Mutating a minibinder against the cysteine protease Prp

The target is the ribosomal-processing cysteine protease Prp from Lactobacillaceae.

Target sequence: MIQATMTETRLTKIAELKITGHALSAPYGHDIVCASVSTLCSVLSYSFDPIFRDDGDTFLITASLAQRGNQRLWAAVKANLEQLSKQYPENVKFKHVLIHG

Starting binder sequence: SESRKRRLLDGMERIAEVVEDEIRSAARDTDVSDLVERLEDFSEDEYEEAKRLVEDADDDDDDDVLVDILISFVAKYLSLLRLLDRVVRARQ

Predicted complex (target, then binder):
Amino acid sequence: MIQATMTETRLTKIAELKITGHALSAPYGHDIVCASVSTLCSVLSYSFDPIFRDDGDTFLITASLAQRGNQRLWAAVKANLEQLSKQYPENVKFKHVLIHG
Amino acid sequence: SESRKRRLLDGMERIAEVVEDEIRSAARDTDVSDLVERLEDFSEDEYEEAKRLVEDADDDDDDDVLVDILISFVAKYLSLLRLLDRVVRARQ
């Protein structure tokens, strides 16, 4: 089970994506859900001034949505993670959390 | 700018590797020859053109263009992954 949480802090305009867990492959080495999530995380590496951590169990990336390019990239990733969680509800849970301060 | 273009090119390469590895892994157990052909056509035509457009972008005024290229590039690879899923499920 992949758990993806995108958090936005309204006052600072900081966005964070946290990814934990793994989707189990049904056929040998076949993991389309993990490949899709990895693809979406790679998009965020283009963020303006990203800060990221990956310790093998948790992937975390942070960037400012004050920058317009980041707004567009993060919106695209959010929409695709929402869609992926609807298509594969047994494999992906997605949450978007808005924090006021 | 040049560091953002380098990160974009690296990201595109990683995306292509992830998707190609997944399709090749599926090919061991499932007939995905049509999908392999689509991946090869995409790699020869669209991937190389997108890479060229990114490399040719000269300044920060092209940021919206680079973001458009990345979003379109990702959408196409995600559609290949969805098609792979449908093919594998259909043959189970």

All structures and binding outcomes here are computed predictions, not measurements.

The first mutant changes the binder's aspartate 29 to tyrosine and is computed to be neutral against the starting design, which remains the reference. Neither side chain at this helix 1 position keeps contact with the target, so the aromatic ring appears to add nothing to the interface.

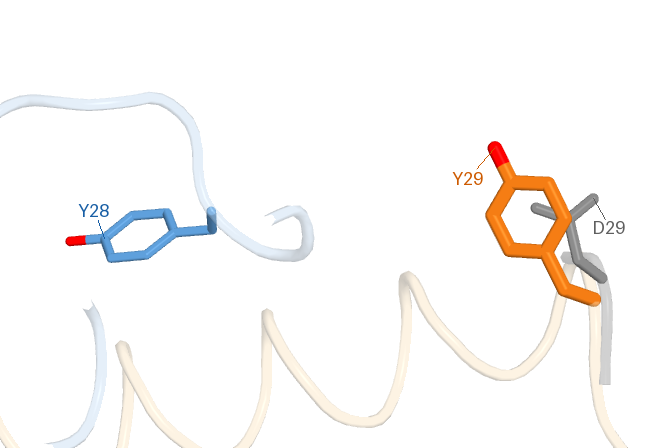
Aspartate 29 to tyrosine with target Tyr28, showing the old side chain in gray, the new one in orange and the target in blue. Each close-up shows one of several predicted models, with close polar atoms joined by dashes; a bond that most other predictions lack is treated as absent in the text.

Arginine 7 to alanine with arginine 82 to valine is computed to be strongly unfavorable. In helix 1, Arg7 hydrogen bonds to the backbone of target Ser45 and Ser47, whereas alanine only grazes Tyr46. Position 82, in helix 3, has marginal contacts before and after. The binder's Glu22 and Leu66 also lose contacts. The missing hydrogen bonds are one possible cause, but the two mutations cannot be separated here.

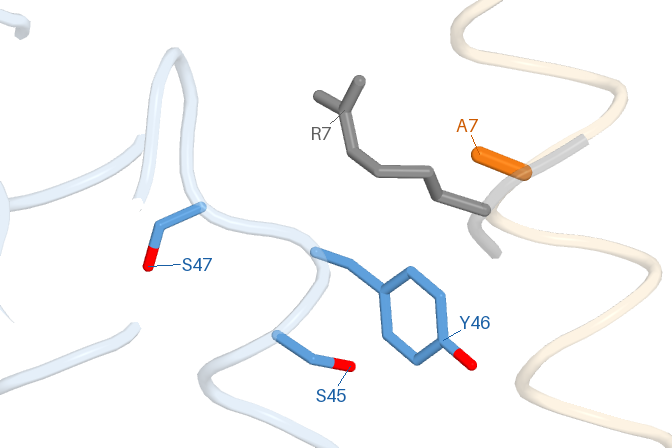
Arginine 7 to alanine, with target Ser45, Tyr46 and Ser47.

Isoleucine 71 to leucine and leucine 84 to glycine, both in helix 3, are together computed to be favorable, and this mutant becomes the reference. Leu71 rests against target Ala76 as isoleucine does, while Gly84 gives up the contact with target Ile32. Leucine generally suits a helix better than isoleucine, but the contacts do not explain the gain, and neither mutation can be credited alone.

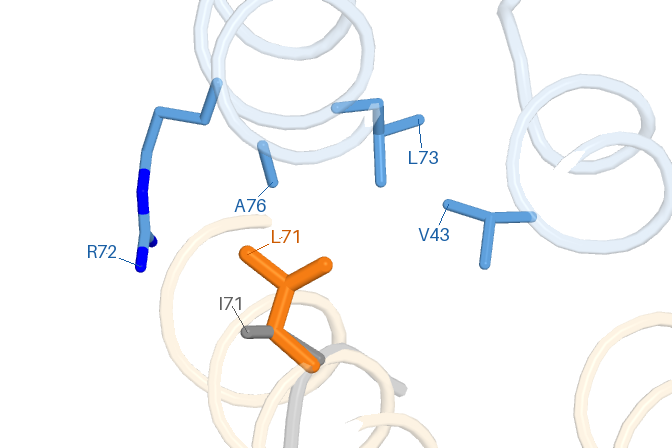
Isoleucine 71 to leucine, with target Val43, Arg72, Leu73 and Ala76.

Combining glutamate 22 to tryptophan with aspartate 68 to isoleucine is computed to be unfavorable. Glu22, in helix 1, hydrogen bonds to the backbone of target Gly29, Asp31 and Ile32. Tryptophan bonds to the His30 backbone instead and still lies against Ile32 and Ala35. In helix 3, the uncharged Ile68 cannot keep the salt bridge that aspartate makes with target Arg72.

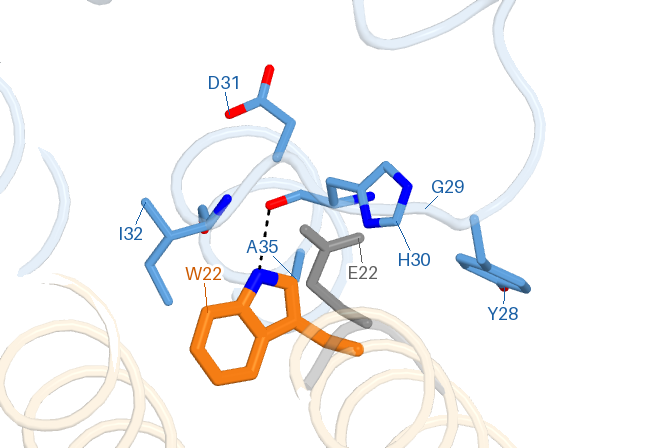
Glutamate 22 to tryptophan, with target Tyr28 through Ile32 and Ala35.

On its own, glutamate 22 to tryptophan is computed to be neutral, and the reference stays. The tryptophan makes the same contacts as in the double mutant. That points to the mutation at binder position 68 as the source of the previous penalty, probably through the lost salt bridge to target Arg72.

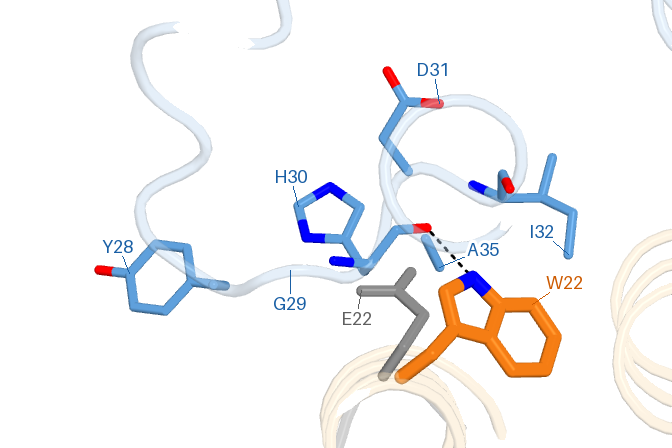
Glutamate 22 to tryptophan as a single mutation, with target Tyr28 through Ile32 and Ala35.

Leucine 78 to phenylalanine is computed to be unfavorable by a wide margin. Both side chains reach from helix 3 to target Ser36, Thr39, Leu40 and Asn80, so the identity of the neighbors does not explain the drop. A plausible reading is that a broad, rigid ring fits poorly where leucine sits against the target's helices.

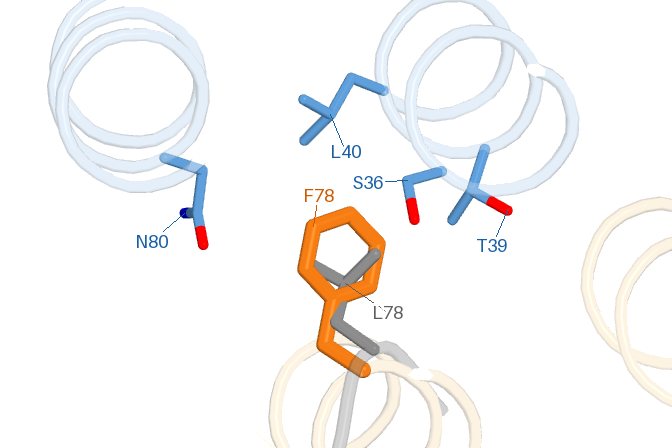
Leucine 78 to phenylalanine, with target Ser36, Thr39, Leu40 and Asn80.

Changing isoleucine 15 to valine is computed to be unfavorable. Ile15, in helix 1, spans target Thr39 and Ser42, while valine, one carbon smaller, reaches only Thr39. Contacts also disappear between binder Arg4 and target Tyr46, and between binder Leu78 and target Asn80. The site seems to need the reach of the longer side chain.

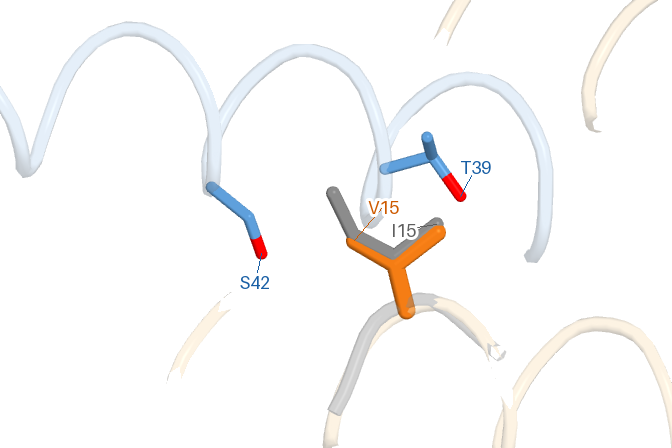
Isoleucine 15 to valine, with target Thr39 and Ser42.

Aspartate 85 to valine is computed to make no real difference and is not kept. Asp85, in helix 3, lies against target Ile32 and hydrogen bonds to Tyr88, whereas valine only brushes Gly29. The hydrogen bond may be worth little because water can satisfy both partners about as well.

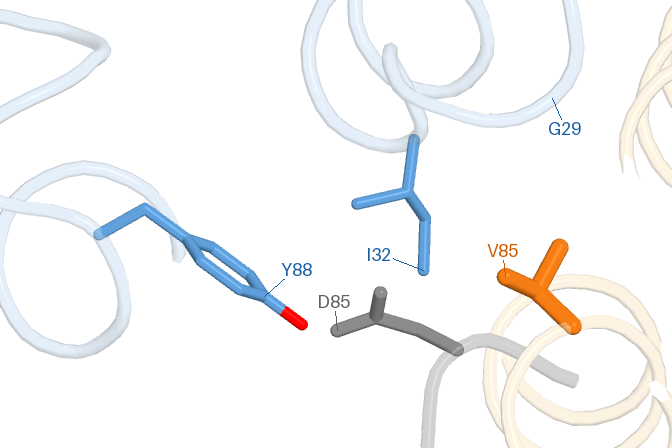
Aspartate 85 to valine, with target Gly29, Ile32 and Tyr88.

The next mutant carries valine 18 to isoleucine, aspartate 21 to tyrosine, leucine 66 to lysine and leucine 71 to phenylalanine. It is computed to be strongly unfavorable. In helix 1, Ile18 trades target Tyr28 for Ser38 while keeping Ala35, and the new Tyr21 picks up Tyr28. In helix 3, Lys66 loses a faint contact with target Tyr46, and Phe71 extends beyond target Ala76 to Arg72 and Leu73. Crowding by the ring or the added positive charge could be responsible, but no mutation is isolated. Touching more of the target does not guarantee a better prediction.

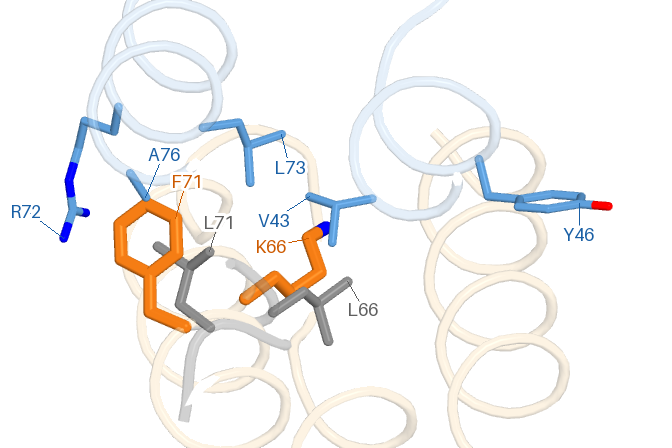
Leucine 71 to phenylalanine and leucine 66 to lysine, with target Val43, Tyr46, Arg72, Leu73 and Ala76.

Valine 67 to isoleucine is computed to be favorable and is carried into the reference. From helix 3, valine contacts target Arg72 and Leu73, and isoleucine adds Tyr46 and Gly69. The extra carbon probably fills space between two target helices. Nearby, binder Asp62 gains a salt bridge with target Arg68 and binder Asp63 settles against Tyr46, which may contribute.

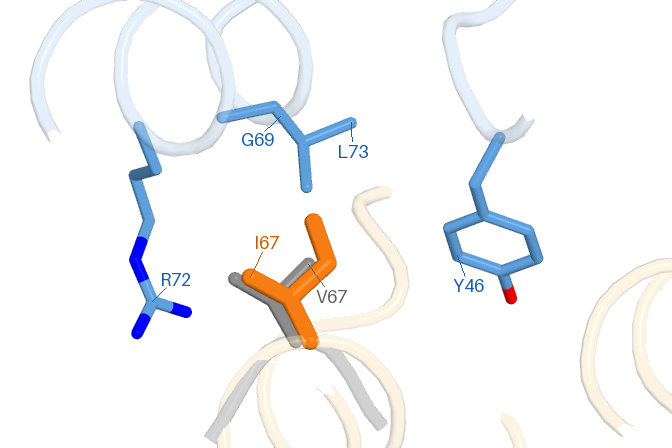
Valine 67 to isoleucine, with target Tyr46, Gly69, Arg72 and Leu73.

With leucine 9 to phenylalanine, the outcome is computed to be neutral, leaving the reference as it is. Neither residue at this helix 1 position makes a lasting contact with the target, which probably explains why a ring is tolerated.

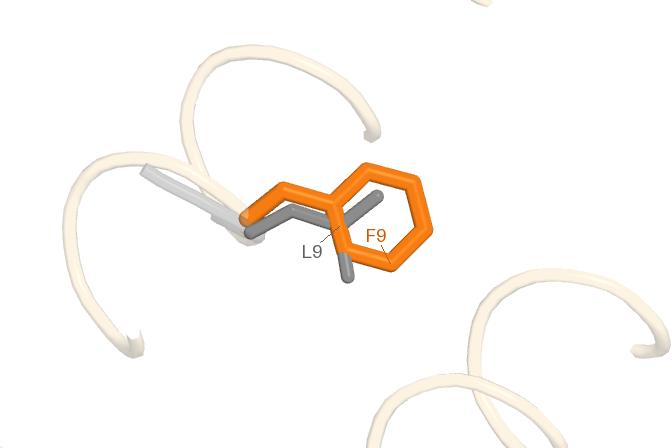
Leucine 9 to phenylalanine, with no target residue near enough to draw.

Glycine 11 to valine, valine 18 to isoleucine, valine 74 to alanine and glycine 84 to leucine are jointly computed to be favorable, and all four enter the reference. In helix 1, Val11 meets target Ser42 and Tyr46 where glycine has no stable contact, and Ile18 adds target Ser38 to Ala35. In helix 3, Ala74 largely withdraws from target Thr39 and Val43, while Leu84 restores the contact with target Ile32. The added hydrophobic packing plausibly outweighs what is lost, though each mutation's share is unknown.

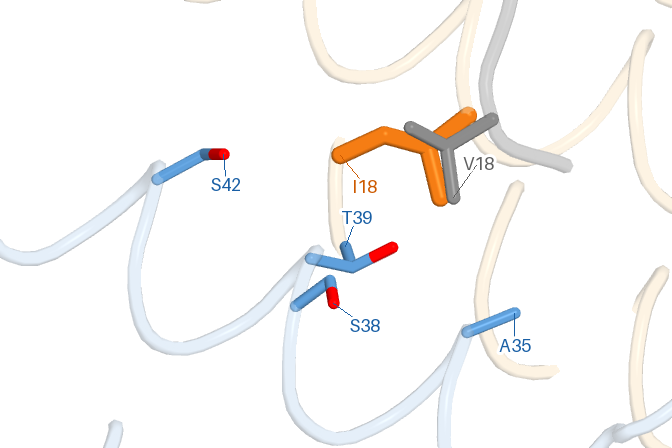
Valine 18 to isoleucine, with target Ala35, Ser38, Thr39 and Ser42.

Leucine 84 to glutamine is computed to be neutral and is not adopted. Glutamine leans on target Ile32 as leucine does, presumably through its methylene groups. This position near the end of helix 3 does not appear to require a fully hydrophobic side chain.

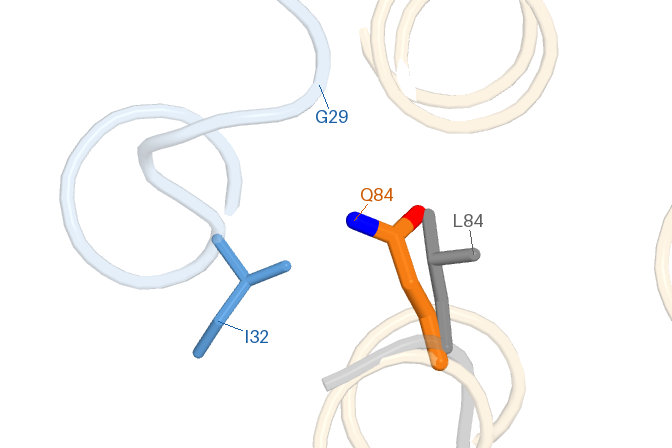
Leucine 84 to glutamine, with target Gly29 and Ile32.

Pairing arginine 7 to glutamate with aspartate 34 to glutamate is computed to have essentially no effect, so the reference holds. Glu7 loses the hydrogen bonds to the backbone of target Ser45 and Ser47 but stays against Tyr46. Position 34, in helix 2, is outside the interface. New hydrogen bonds elsewhere, including binder Arg82 to target Gln87, may compensate, or the bonds from Arg7 may simply matter little.

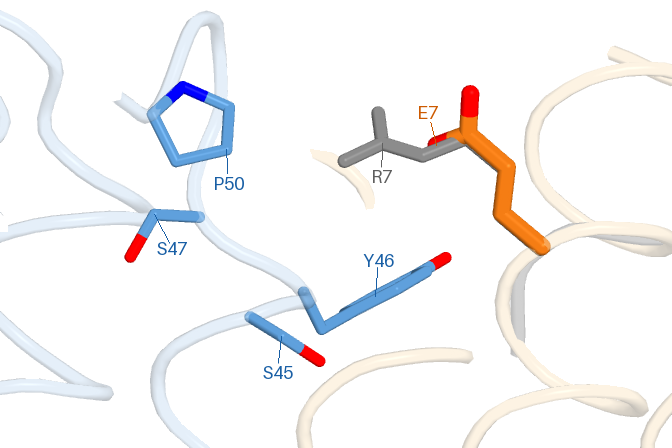
Arginine 7 to glutamate, with target Ser45, Tyr46, Ser47 and Pro50.

A mutant with leucine 8 to tyrosine and glutamate 22 to asparagine is computed to be unfavorable. In helix 1, Tyr8 keeps leucine's contact with target Tyr46. The shorter Asn22 loses the hydrogen bond to the target's Asp31 backbone and only skims His30, Asp31 and Ala35. Binder Leu70 also comes away from target Val43. Either the bulk at position 8 or the loosening at position 22 could account for the result.

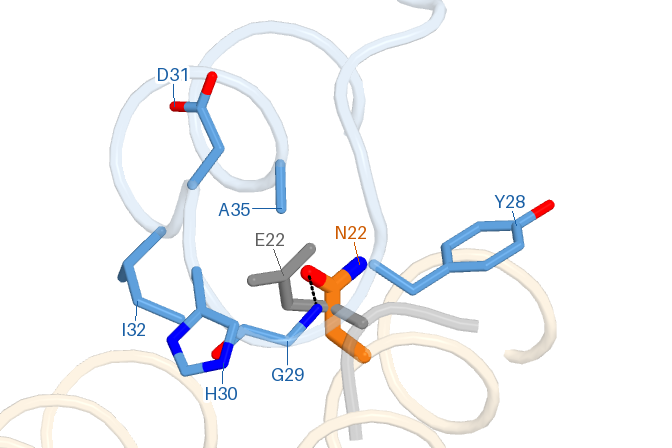
Glutamate 22 to asparagine, with target Tyr28 through Ile32 and Ala35.

Glutamate 22 to alanine is computed to be neutral, and the reference keeps its glutamate. Alanine forfeits the hydrogen bond to the target's Asp31 backbone and nearly all the surrounding packing, so these contacts look dispensable. Suspicion for the previous mutant shifts toward binder Tyr8, although a penalty specific to asparagine, a poorer helix former than alanine, remains possible.

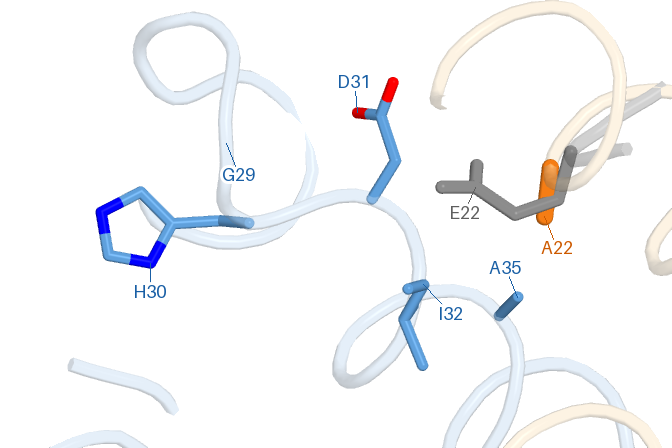
Glutamate 22 to alanine, with target Gly29 through Ile32 and Ala35.

For arginine 7 to threonine, the result is computed to be neutral, and the mutation is not retained. Threonine stays in contact with target Tyr46 without bonding to the Ser45 and Ser47 backbone. Those bonds alone are therefore unlikely to explain the large penalty of the earlier mutant with Ala7 and Val82. Alanine's small size, the valine or the different reference may be involved.

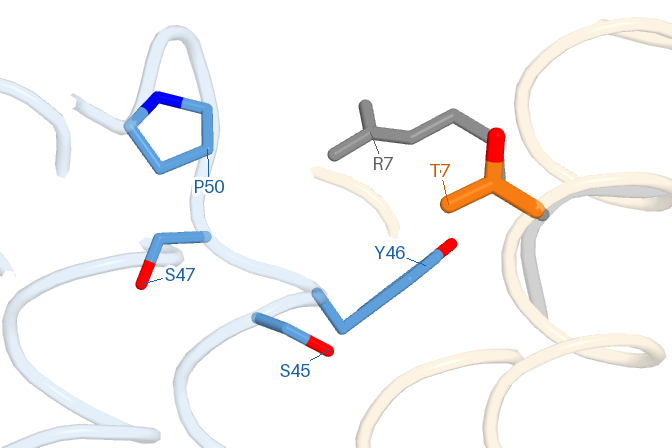
Arginine 7 to threonine, with target Ser45, Tyr46, Ser47 and Pro50.

Together, glutamate 22 to leucine, leucine 66 to tyrosine, leucine 81 to arginine and arginine 82 to glutamine are computed to be unfavorable. Leu22 retains only target Ile32, Tyr66 gains packing against target Tyr46, and Gln82 hydrogen bonds to target Gln87. In helix 3, Arg81 keeps target Ile32 and Ser36 but loses Ala35. Since position 22 tolerates both alanine and tryptophan, a charge on this largely nonpolar patch is a reasonable suspect, though it is not tested alone.

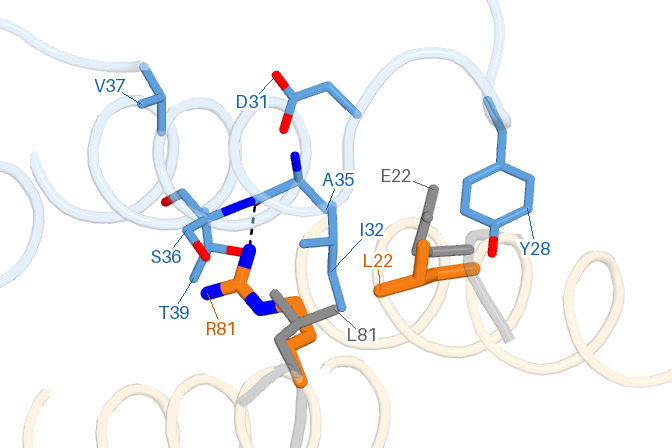
Glutamate 22 to leucine and leucine 81 to arginine, with target residues including Asp31, Ile32, Ala35 and Ser36.

Arginine 7 to tryptophan with isoleucine 18 to glutamine is computed to be on a par with the reference, which is unchanged. Trp7 lies against target Ser45 and Tyr46 and hydrogen bonds to the Ser45 backbone. Gln18 makes only glancing contact with target Ser38, Thr39 and Ser42, in place of isoleucine's packing against Ala35 and Ser38. Both mutations may be harmless, or their effects may cancel.

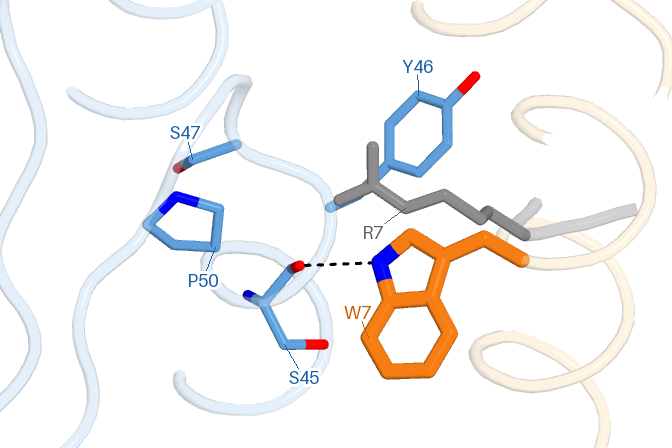
Arginine 7 to tryptophan, with target Ser45, Tyr46, Ser47 and Pro50.

The best design overall carries glycine 11 to valine, valine 18 to isoleucine, valine 67 to isoleucine, isoleucine 71 to leucine and valine 74 to alanine, with position 84 back at its original leucine. It is computed to be strongly favorable relative to the start, and its interface is predicted with confidence.

Final binder sequence: SESRKRRLLDVMERIAEIVEDEIRSAARDTDVSDLVERLEDFSEDEYEEAKRLVEDADDDDDDDVLIDILLSFAAKYLSLLRLLDRVVRARQ

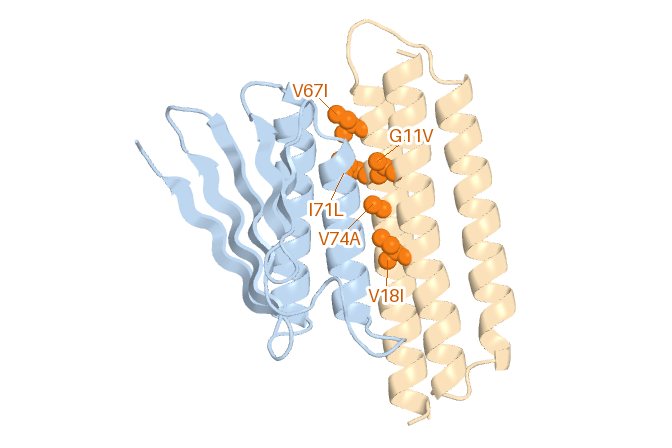
The final complex, with the target in pale blue, the binder in pale orange and side chains that differ from the start as orange spheres.

Against this target, the predictions favor two binder helices that present closely fitted aliphatic side chains to the surface from Ile32 to Tyr46 and to the helix bearing Arg72, Leu73 and Ala76. The clearest preferences are isoleucine at binder position 15 against target Thr39 and Ser42, isoleucine at 67 between target Tyr46 and Leu73, and leucine at 78 against target Ser36, Thr39 and Leu40. Aspartate at 68, paired with target Arg72, is the best-supported polar contact. The binder's Val11, Ile18, Leu71 and Ala74 are favored only as members of groups, and the case for keeping its Leu8 and Leu81 also rests on combined mutations.

Binder positions 7, 22, 84 and 85 touch the target but accept quite different side chains, although every tolerated residue at 7 keeps packing against target Tyr46. Mutations away from the interface, at binder positions 9, 29 and 34, bring no computed gain. The predictions argue against shortening the binder's Ile15 or Ile67 to valine, placing phenylalanine at 78 or replacing the acid at 68 with a hydrophobic residue. Less certainly, they also disfavor aromatic rings at 8 and 71 and a positive charge at 81.